The target is a DUF3077 domain-containing protein from Herbaspirillum sp. Sphag64: MPSFNTSDQSNTNPTHQDFQWIHGPGREEKFADFIELTRDITAGIDSSLQIIYASELAREMNLDAEADDQSAPAIGKTDAANLMRLSMAAIKLLHHNAQEHIDALNTFWED

The starting design is a 94-residue minibinder: SEDELVEILRSEELLDIARDNPPLARFFANLLQTLSSDSVEDVFEALIKRADESGVSRRSKRKLLRFKDAVQSGSATEDTRDEFVEALRAMRRN

Co-folded model of the target and the binder:
């Protein structure tokens, strides 16, 4: 009995995307999860570094400015340190994940 | 370093920054997806405690728990992430 072809999900224009950024057959590629992890980690670190950098610029402006109500927004030094710690932990996670893939590829030959 | 991520993600100070910065809140949510189920449990234990202390609505707490379940089952979506970010905003201090 032929299958119904009443679903056009490939033609549906969804309003939301899953966390999974790779669509279609590419989602089953061996490194698809690593590529998505890389995308998410790099985007998050980029945002963190931009916030830290903007805060450092604002801090420099505030030191030179009088008590101006137009002071640029800055985060505290503890907050900046926590963003740095978060970015370092995230990079270590990505590095570890890449190393696990390398080890798996190399171990393939040892068995 | 999963333990290090858990320590940082449980941080009250980082939570305060993320609540006012949607890109950081999304980064927070994305990192939760990289953790083991036990580590997710540990982070959400701290988040739920904060939610209770902040007096957020039951609806907001359900959004947090919905995202926790989605992460632990591998079914998280942008919708569940966006609900999580919205629930974090509801935990704003005064």
């Amino acid at each position: 009995m032929p299958s119904f072809n009443t679903s056009d999900q490939s033609n549906t224009n969804p309003t939301h995307q899953d966390f999974q950024w790779i669509h279609g057959p590419g989602r089953e590629e061996k490194f698809a999860d690593f590529i998505e992890l890389t995308r998410d980690i790099t985007a998050g670190i980029d945002s963190s570094l931009q916030i830290i950098y903007a805060s450092e610029l604002a801090r420099e402006m505030n030191l030179d400015a009088e008590a101006d109500d137009q002071s640029a927004p800055a985060i505290g030094k503890t907050d900046a340190a926590n963003l740095m710690r978060l970015s370092m932990a995230a990079i270590k996670l990505l590095h570890h994940n890449a190393q696990e893939h390398i080890d798996a590829l190399n171990t393939f030959w040892e068995d | 370093s999963e333990d290090e991520l858990v320590e940082i993600l449980r941080s009250e100070e980082l939570l305060d920054i993320a609540r006012d910065n949607p890109p950081l809140a999304r980064f927070f949510a994305n990192l939760l997806q990289t953790l083991s189920s036990d580590s997710v449990e540990d982070v959400f234990e701290a988040l739920i405690k904060r939610a209770d202390e902040s007096g957020v609505s039951r609806r907001s707490k359900r959004k947090l728990l919905r995202f926790k379940d989605a992460v632990q089952s591998g079914s998280a979506t942008e919708d569940t992430r966006d609900e999580f970010v919205e629930a974090l905003r509801a935990m704003r201090r005064n």

The site is mostly helical. Target G44, I45, L83, L86, A89, A90 and L93 form a nonpolar surface, with polar D79, N82 and R85 nearby. Elsewhere the target offers acidic D33, E36 and D40 and a loop carrying F19, Q20 and W21. At the start, binder helices 1 to 3 cover the nonpolar surface, while helix 6 meets target F19.

Nothing here is measured: all structures and binding effects are computational predictions. Each step is compared with the parent, the best design so far. Substitutions are always in the binder, and target residues are marked as such.

Step 1. What happens with I8A, Q33I, A76L and D79E?

Result: Predicted binding is about the same, and the parent stays. A8 still touches target L86 and trades target R85 for N82. Position 33 leaves target F19 and E7 loses its salt bridge to target R85, while N30 gains a hydrogen bond to target D40. The lost contacts may be minor, or offset by the new ones.

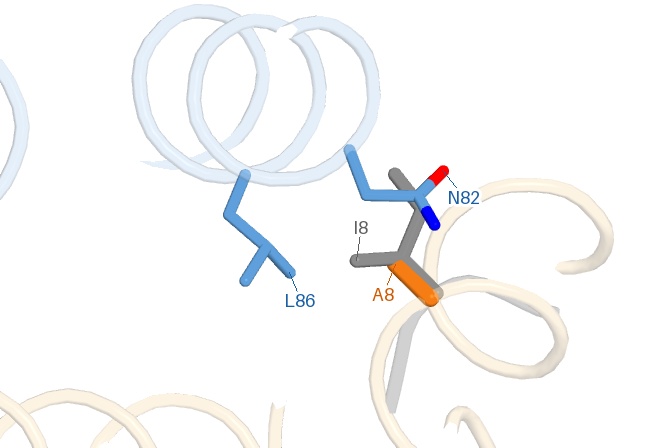
I8A near target N82 and L86, with the old binder laid onto the new pose, the old side chain gray, the new one orange and target residues blue. Only one of the repeated predictions is pictured each time, with dashes for its possible hydrogen bonds; only those that persist from model to model count as bonds in the text.

Step 2. How does the design respond to L24F and L31I?

Result: The pair is expected to reduce affinity and is dropped. In the parent, these helix 3 leucines rest on target L83 and L86, respectively. The variant cannot be placed reliably on the target, so its contacts offer no explanation. Both new residues are nonpolar, which suggests a problem of shape.

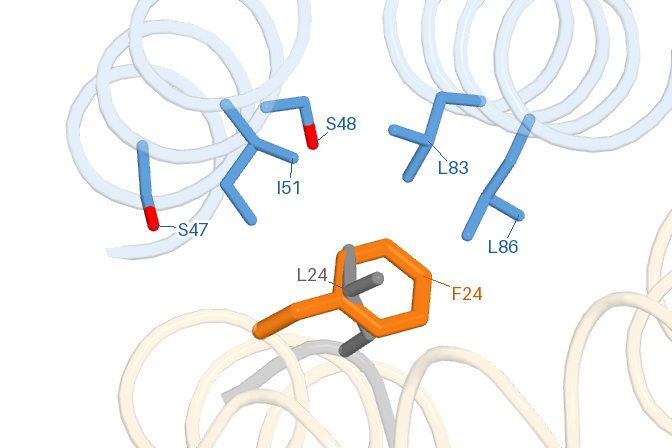
L24F among target S47, S48, I51, L83 and L86.

Step 3. What follows from E13V, L14R, I17R and F27E?

Result: Predicted binding is far weaker, so the parent stays. Its L14 meets target L83, I17 meets target D79, and F27 covers target G44, L86 and A90. The variant's binding geometry is uncertain, but bringing charges onto this largely nonpolar surface is probably costly, since they must shed water.

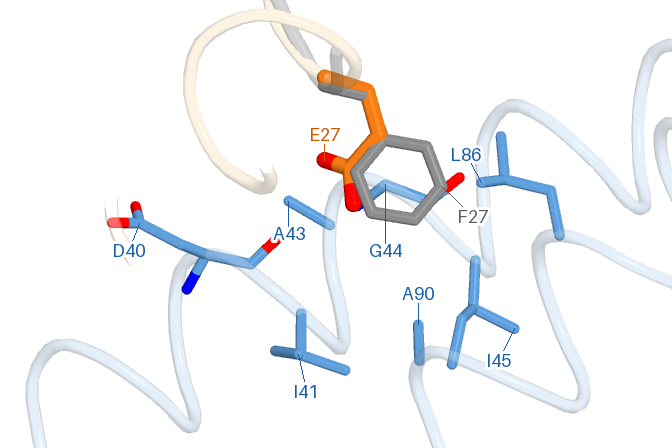
F27E overlaid on the parent's pose, near target G44, I45, L86 and A90.

Step 4. What do N21V, L24Q, F27W and F67K do?

Result: The variant scores below the parent and is set aside. No dependable model of its complex emerges. Glutamine puts a polar group where leucine met target L83, and tryptophan may be too large beside target G44. F67 has no stable target contact, though replacing it could disturb the binder's fold.

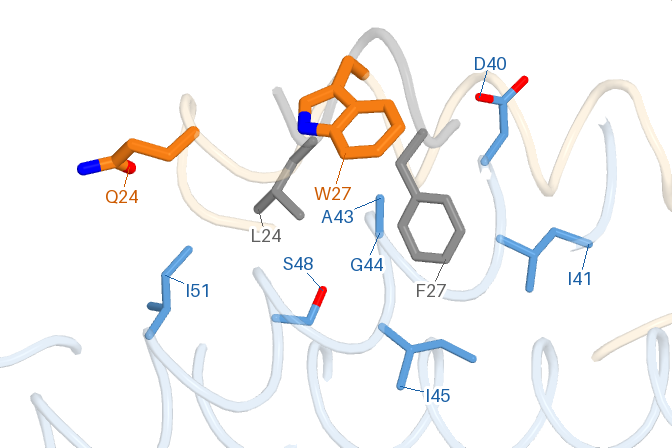
F27W and L24Q with target I41, G44, I45, S48 and I51.

Step 5. How do P23N and L24I affect binding?

Result: The design is predicted to bind far more tightly and becomes the parent. I24 keeps leucine's contact with target L83 and also reaches target S47, S48 and I51. N23, like the proline, only grazes target S47. Isoleucine's branching may fit better here, although removing proline could also adjust helix 3, and the two effects cannot be separated.

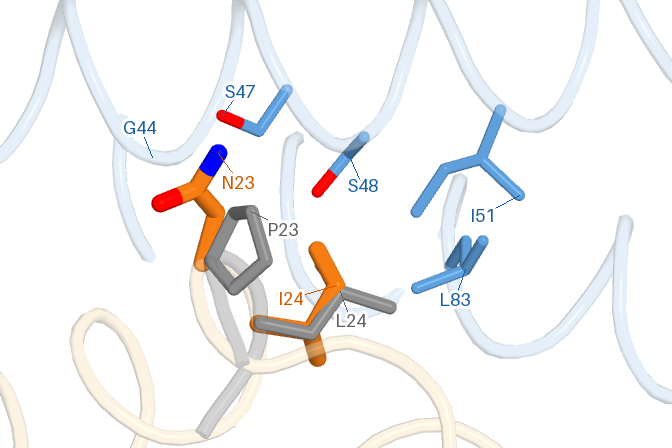
L24I and P23N beside target S47, S48, I51 and L83.

Step 6. What comes of I17Q, F27M, E78R and R81K?

Result: This set is expected to enhance affinity and is carried forward. The binder shifts on the target. Where E78 made only glancing contact, R78 forms a salt bridge with target E36 and hydrogen bonds to the backbone of target Q20 and I22, though it lies near the positive target R27. K81 pairs with target D40. Flexible M27 retains most of phenylalanine's contacts, and Q17 stays against target L83. Better charge matching is a plausible contributor, but no substitution is tested alone.

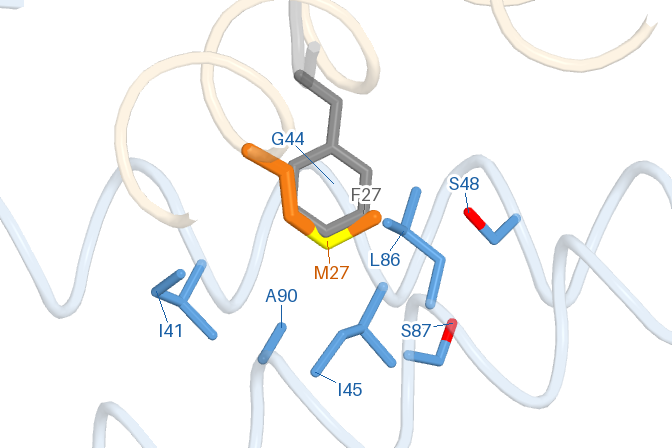
F27M among target I41, G44, I45, L86 and A90.

Step 7. What is the effect of M27I with L31E?

Result: The pair is predicted to diminish binding sharply and is discarded. I27 keeps methionine's contacts and adds target I41. L31 lies against target L86, A89, A90 and L93, whereas E31 loses target L86 and hydrogen bonds to the backbone of target A90. Burying a carboxylate seems the likelier cost, although isoleucine may contribute.

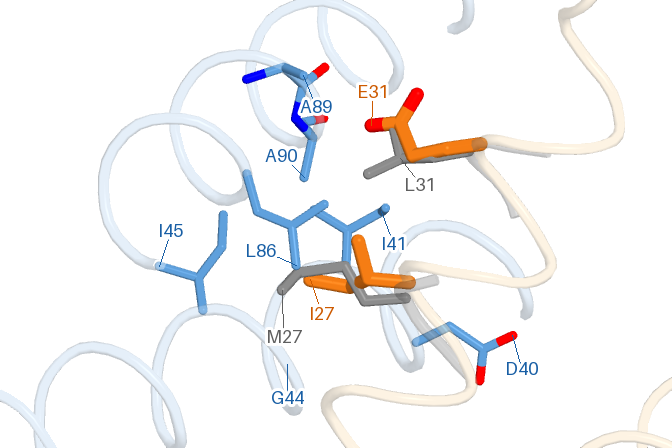
M27I and L31E facing target G44, I45, L86, A89 and A90.

Step 8. How does the design fare with E4Q, E7T, L14S and R78L?

Result: It scores level with the parent, which stays. Positions 4 and 7 lose their salt bridges to target R85, and L78 keeps only a contact with target Q20. S14 trades packing against target L86 for a hydrogen bond to target N82, to which binder S11 now also bonds. Either these bonds compensate, or the salt bridges matter less than they appear to.

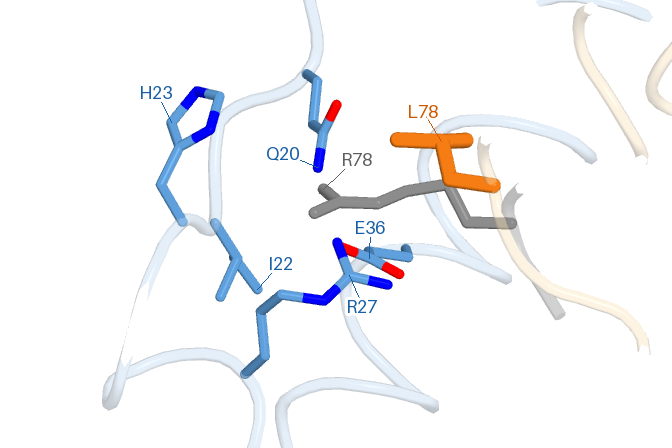
R78L near target Q20, I22, R27 and E36.

Step 9. What changes with E13Q and D82S?

Result: Predicted binding is stronger, and this becomes the parent. Q13 still lies against target D79, without the like-charge pairing of E13. S82 brushes target H16, D18 and F19, where D82 had no stable contact. Both substitutions remove negative charge near target aspartates, so reduced repulsion is a reasonable inference.

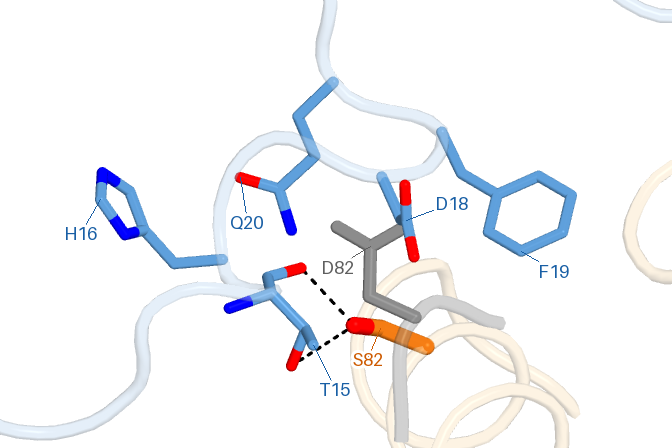
D82S beside target H16, D18, F19 and Q20.

Step 10. Where do I8L and S75T leave the design?

Result: Expected affinity is essentially unchanged, and neither is kept. L8 touches target N82, R85 and L86 just as isoleucine does, and position 75 makes no lasting contact in either form. The exchange at 8 appears to preserve the same nonpolar cover.

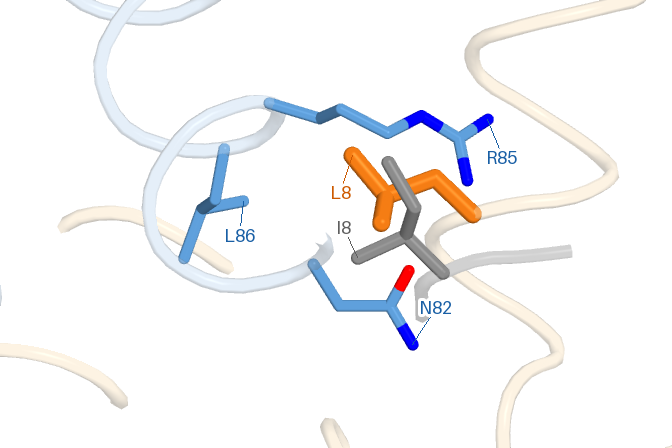
I8L against target N82, R85 and L86.

Step 11. What if I8L is paired with L14I?

Result: The variant is predicted to bind about as tightly as the parent, which stays. L8 again preserves its position's contacts. I14 extends from target L86 to target N82 and L83, while L5 leaves target A89. Touching more residues at one position need not improve the whole interface.

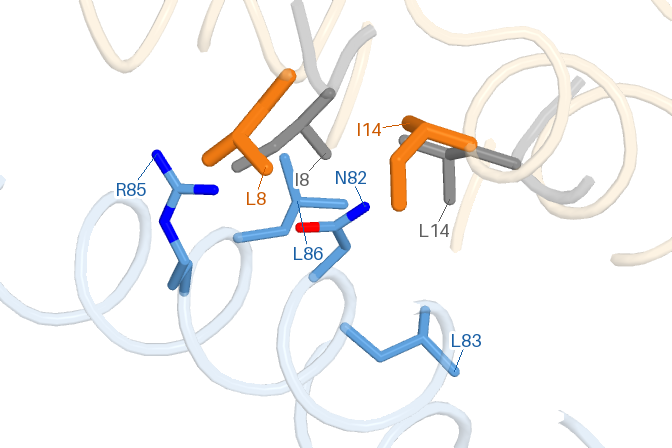
I8L and L14I with target N82, L83, R85 and L86.

Step 12. What do N23Q, R78L, K81F and S82K bring?

Result: The variant scores far below the parent and is dropped. The longer Q23 lacks the hydrogen bond that N23 now makes to target S47. L78 gives up salt bridges to target D33 and E36 and a hydrogen bond to the backbone of target F19. F81 stays on that phenylalanine, while K82 makes no stable contact. R78L was tolerated on the previous parent in step 8, so the other substitutions, or the combination, may matter more.

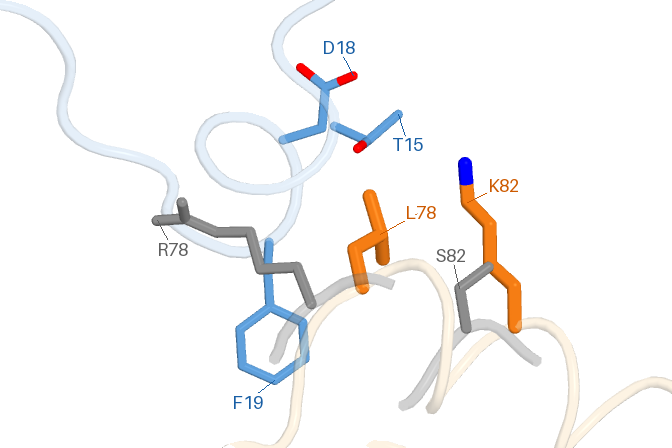
R78L and S82K near target T15, D18 and F19, with the old binder laid onto the new pose.

Step 13. How does binding respond to L14A, R26A, L31E and R78E?

Result: The set is expected to reduce affinity greatly and is not kept. A14 no longer reaches target L86, and A26 loses arginine's salt bridge to target D18 and its contact with target W21. E31 again brings charge to the nonpolar surface, while E78 sits near the like charges of target E36 and D40. Both glutamates are plausible causes.

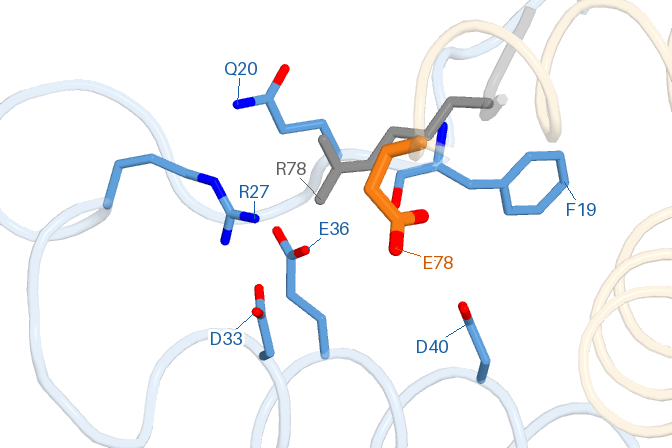
R78E among target F19, Q20, D33, E36 and D40.

Step 14. What is the outcome of Q17R, R26K, L31F and R78L?

Result: The design is predicted to bind more weakly, so the parent stays. R17 gains a salt bridge to target D79, but K26 loses the one to target D18, and L78 loses those to target D33 and E36. F31 touches the same residues as leucine, yet M27 comes away from target I45. The larger ring may disturb packing, though its share of the loss is unknown.

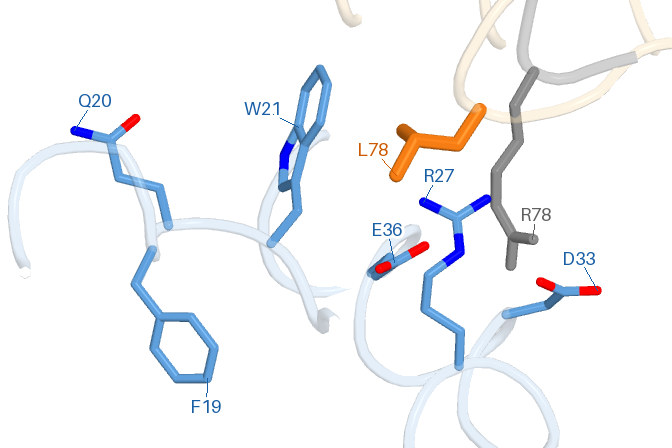
R78L with target W21, R27, D33 and E36.

Step 15. What happens with L5H, M27V, L31K and D79T?

Result: These are predicted to diminish binding severely and are discarded. In the parent, L5, M27 and L31 all cover the nonpolar surface, and binder D79 hydrogen bonds to target Q20. The variant has no trustworthy placement, so the cause is uncertain, but a charge at 31 and a shorter side chain at 27 would plausibly spoil that cover.

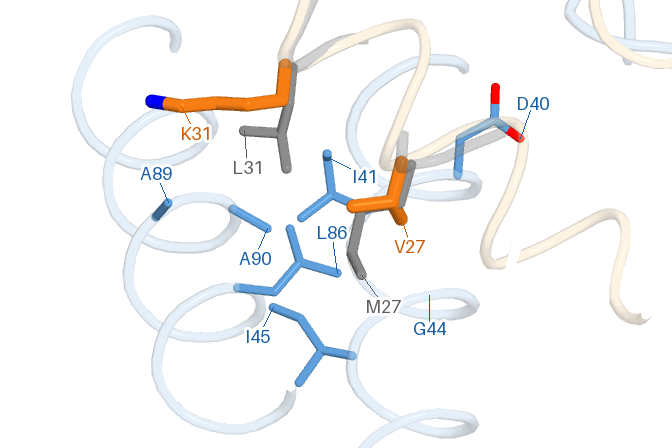
M27V and L31K overlaid on the parent's pose, near target G44, I45, L86, A89 and A90.

Step 16. How do Q13W and R26N compare with the parent's residues?

Result: Predicted binding is similar, and the parent stays. W13 spreads across target I75, D79 and L83. N26 keeps target F19 and D40 but loses target D18 and W21, along with the like-charge approach to target R39. Gains and losses may cancel.

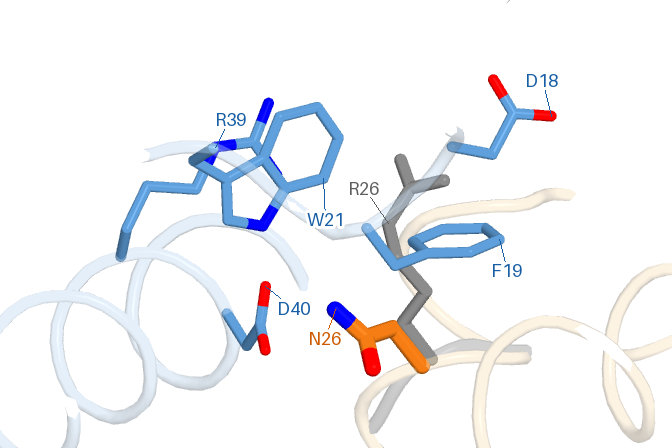
R26N beside target D18, F19, W21, R39 and D40.

Step 17. What follows from R26L and A29H?

Result: The variant scores about even with the parent and is not adopted. L26 holds the same contacts as N26, and H29 finds no lasting partner. K81 gains a salt bridge to target D40. Arginine at 26 seems replaceable, perhaps because repulsion from target R39 offsets its attraction to target D18.

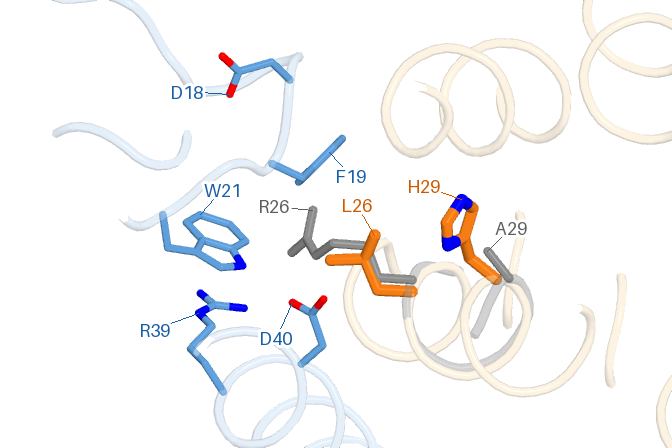
R26L and A29H near target D18, F19, W21, R39 and D40.

The best design comes from step 9 and is predicted to bind far more tightly than the start. It carries E13Q, I17Q, P23N, L24I, F27M, E78R, R81K and D82S.

Final sequence: SEDELVEILRSEQLLDQARDNPNIARMFANLLQTLSSDSVEDVFEALIKRADESGVSRRSKRKLLRFKDAVQSGSATRDTKSEFVEALRAMRRN

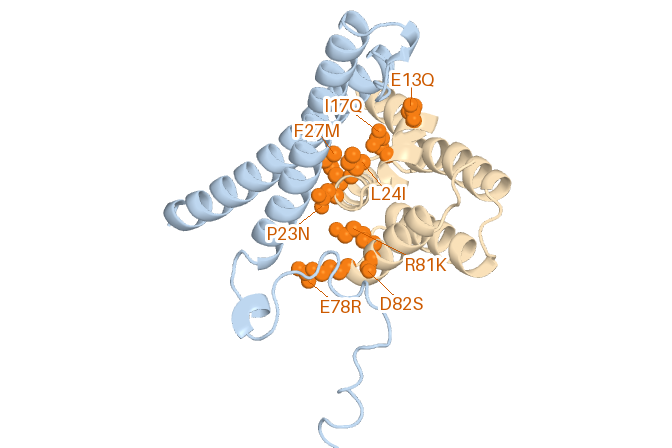
The whole final complex, with the target pale blue, the binder pale orange and side chains that differ from the start as orange spheres.

The predictions favor an interface built on binder helix 3, with nonpolar side chains of moderate size. Isoleucine at 24 sits by target S47, methionine at 27 covers target G44, I45, L86 and A90, and leucine at 31 covers target L86, A89, A90 and L93. Asparagine at 23 adds a hydrogen bond to target S47. Every variant that replaces L31 scores below its parent, although each carries other substitutions too.

Around this core, the predictions favor respecting the target's acidic patches: neutral residues at binder 13 and 82, and positive ones at 78 and 81, with R78 reaching target D33 and E36 and K81 resting on target F19. These preferences come from grouped substitutions, and leucine at 78 is tolerated in one setting. Binder positions 8, 14 and 26 accept several side chains, and the salt bridges to target R85 appear dispensable. The main things to avoid are charge at 27 or 31, added aromatic bulk at 24, 27 or 31, and acidic side chains facing the target's own.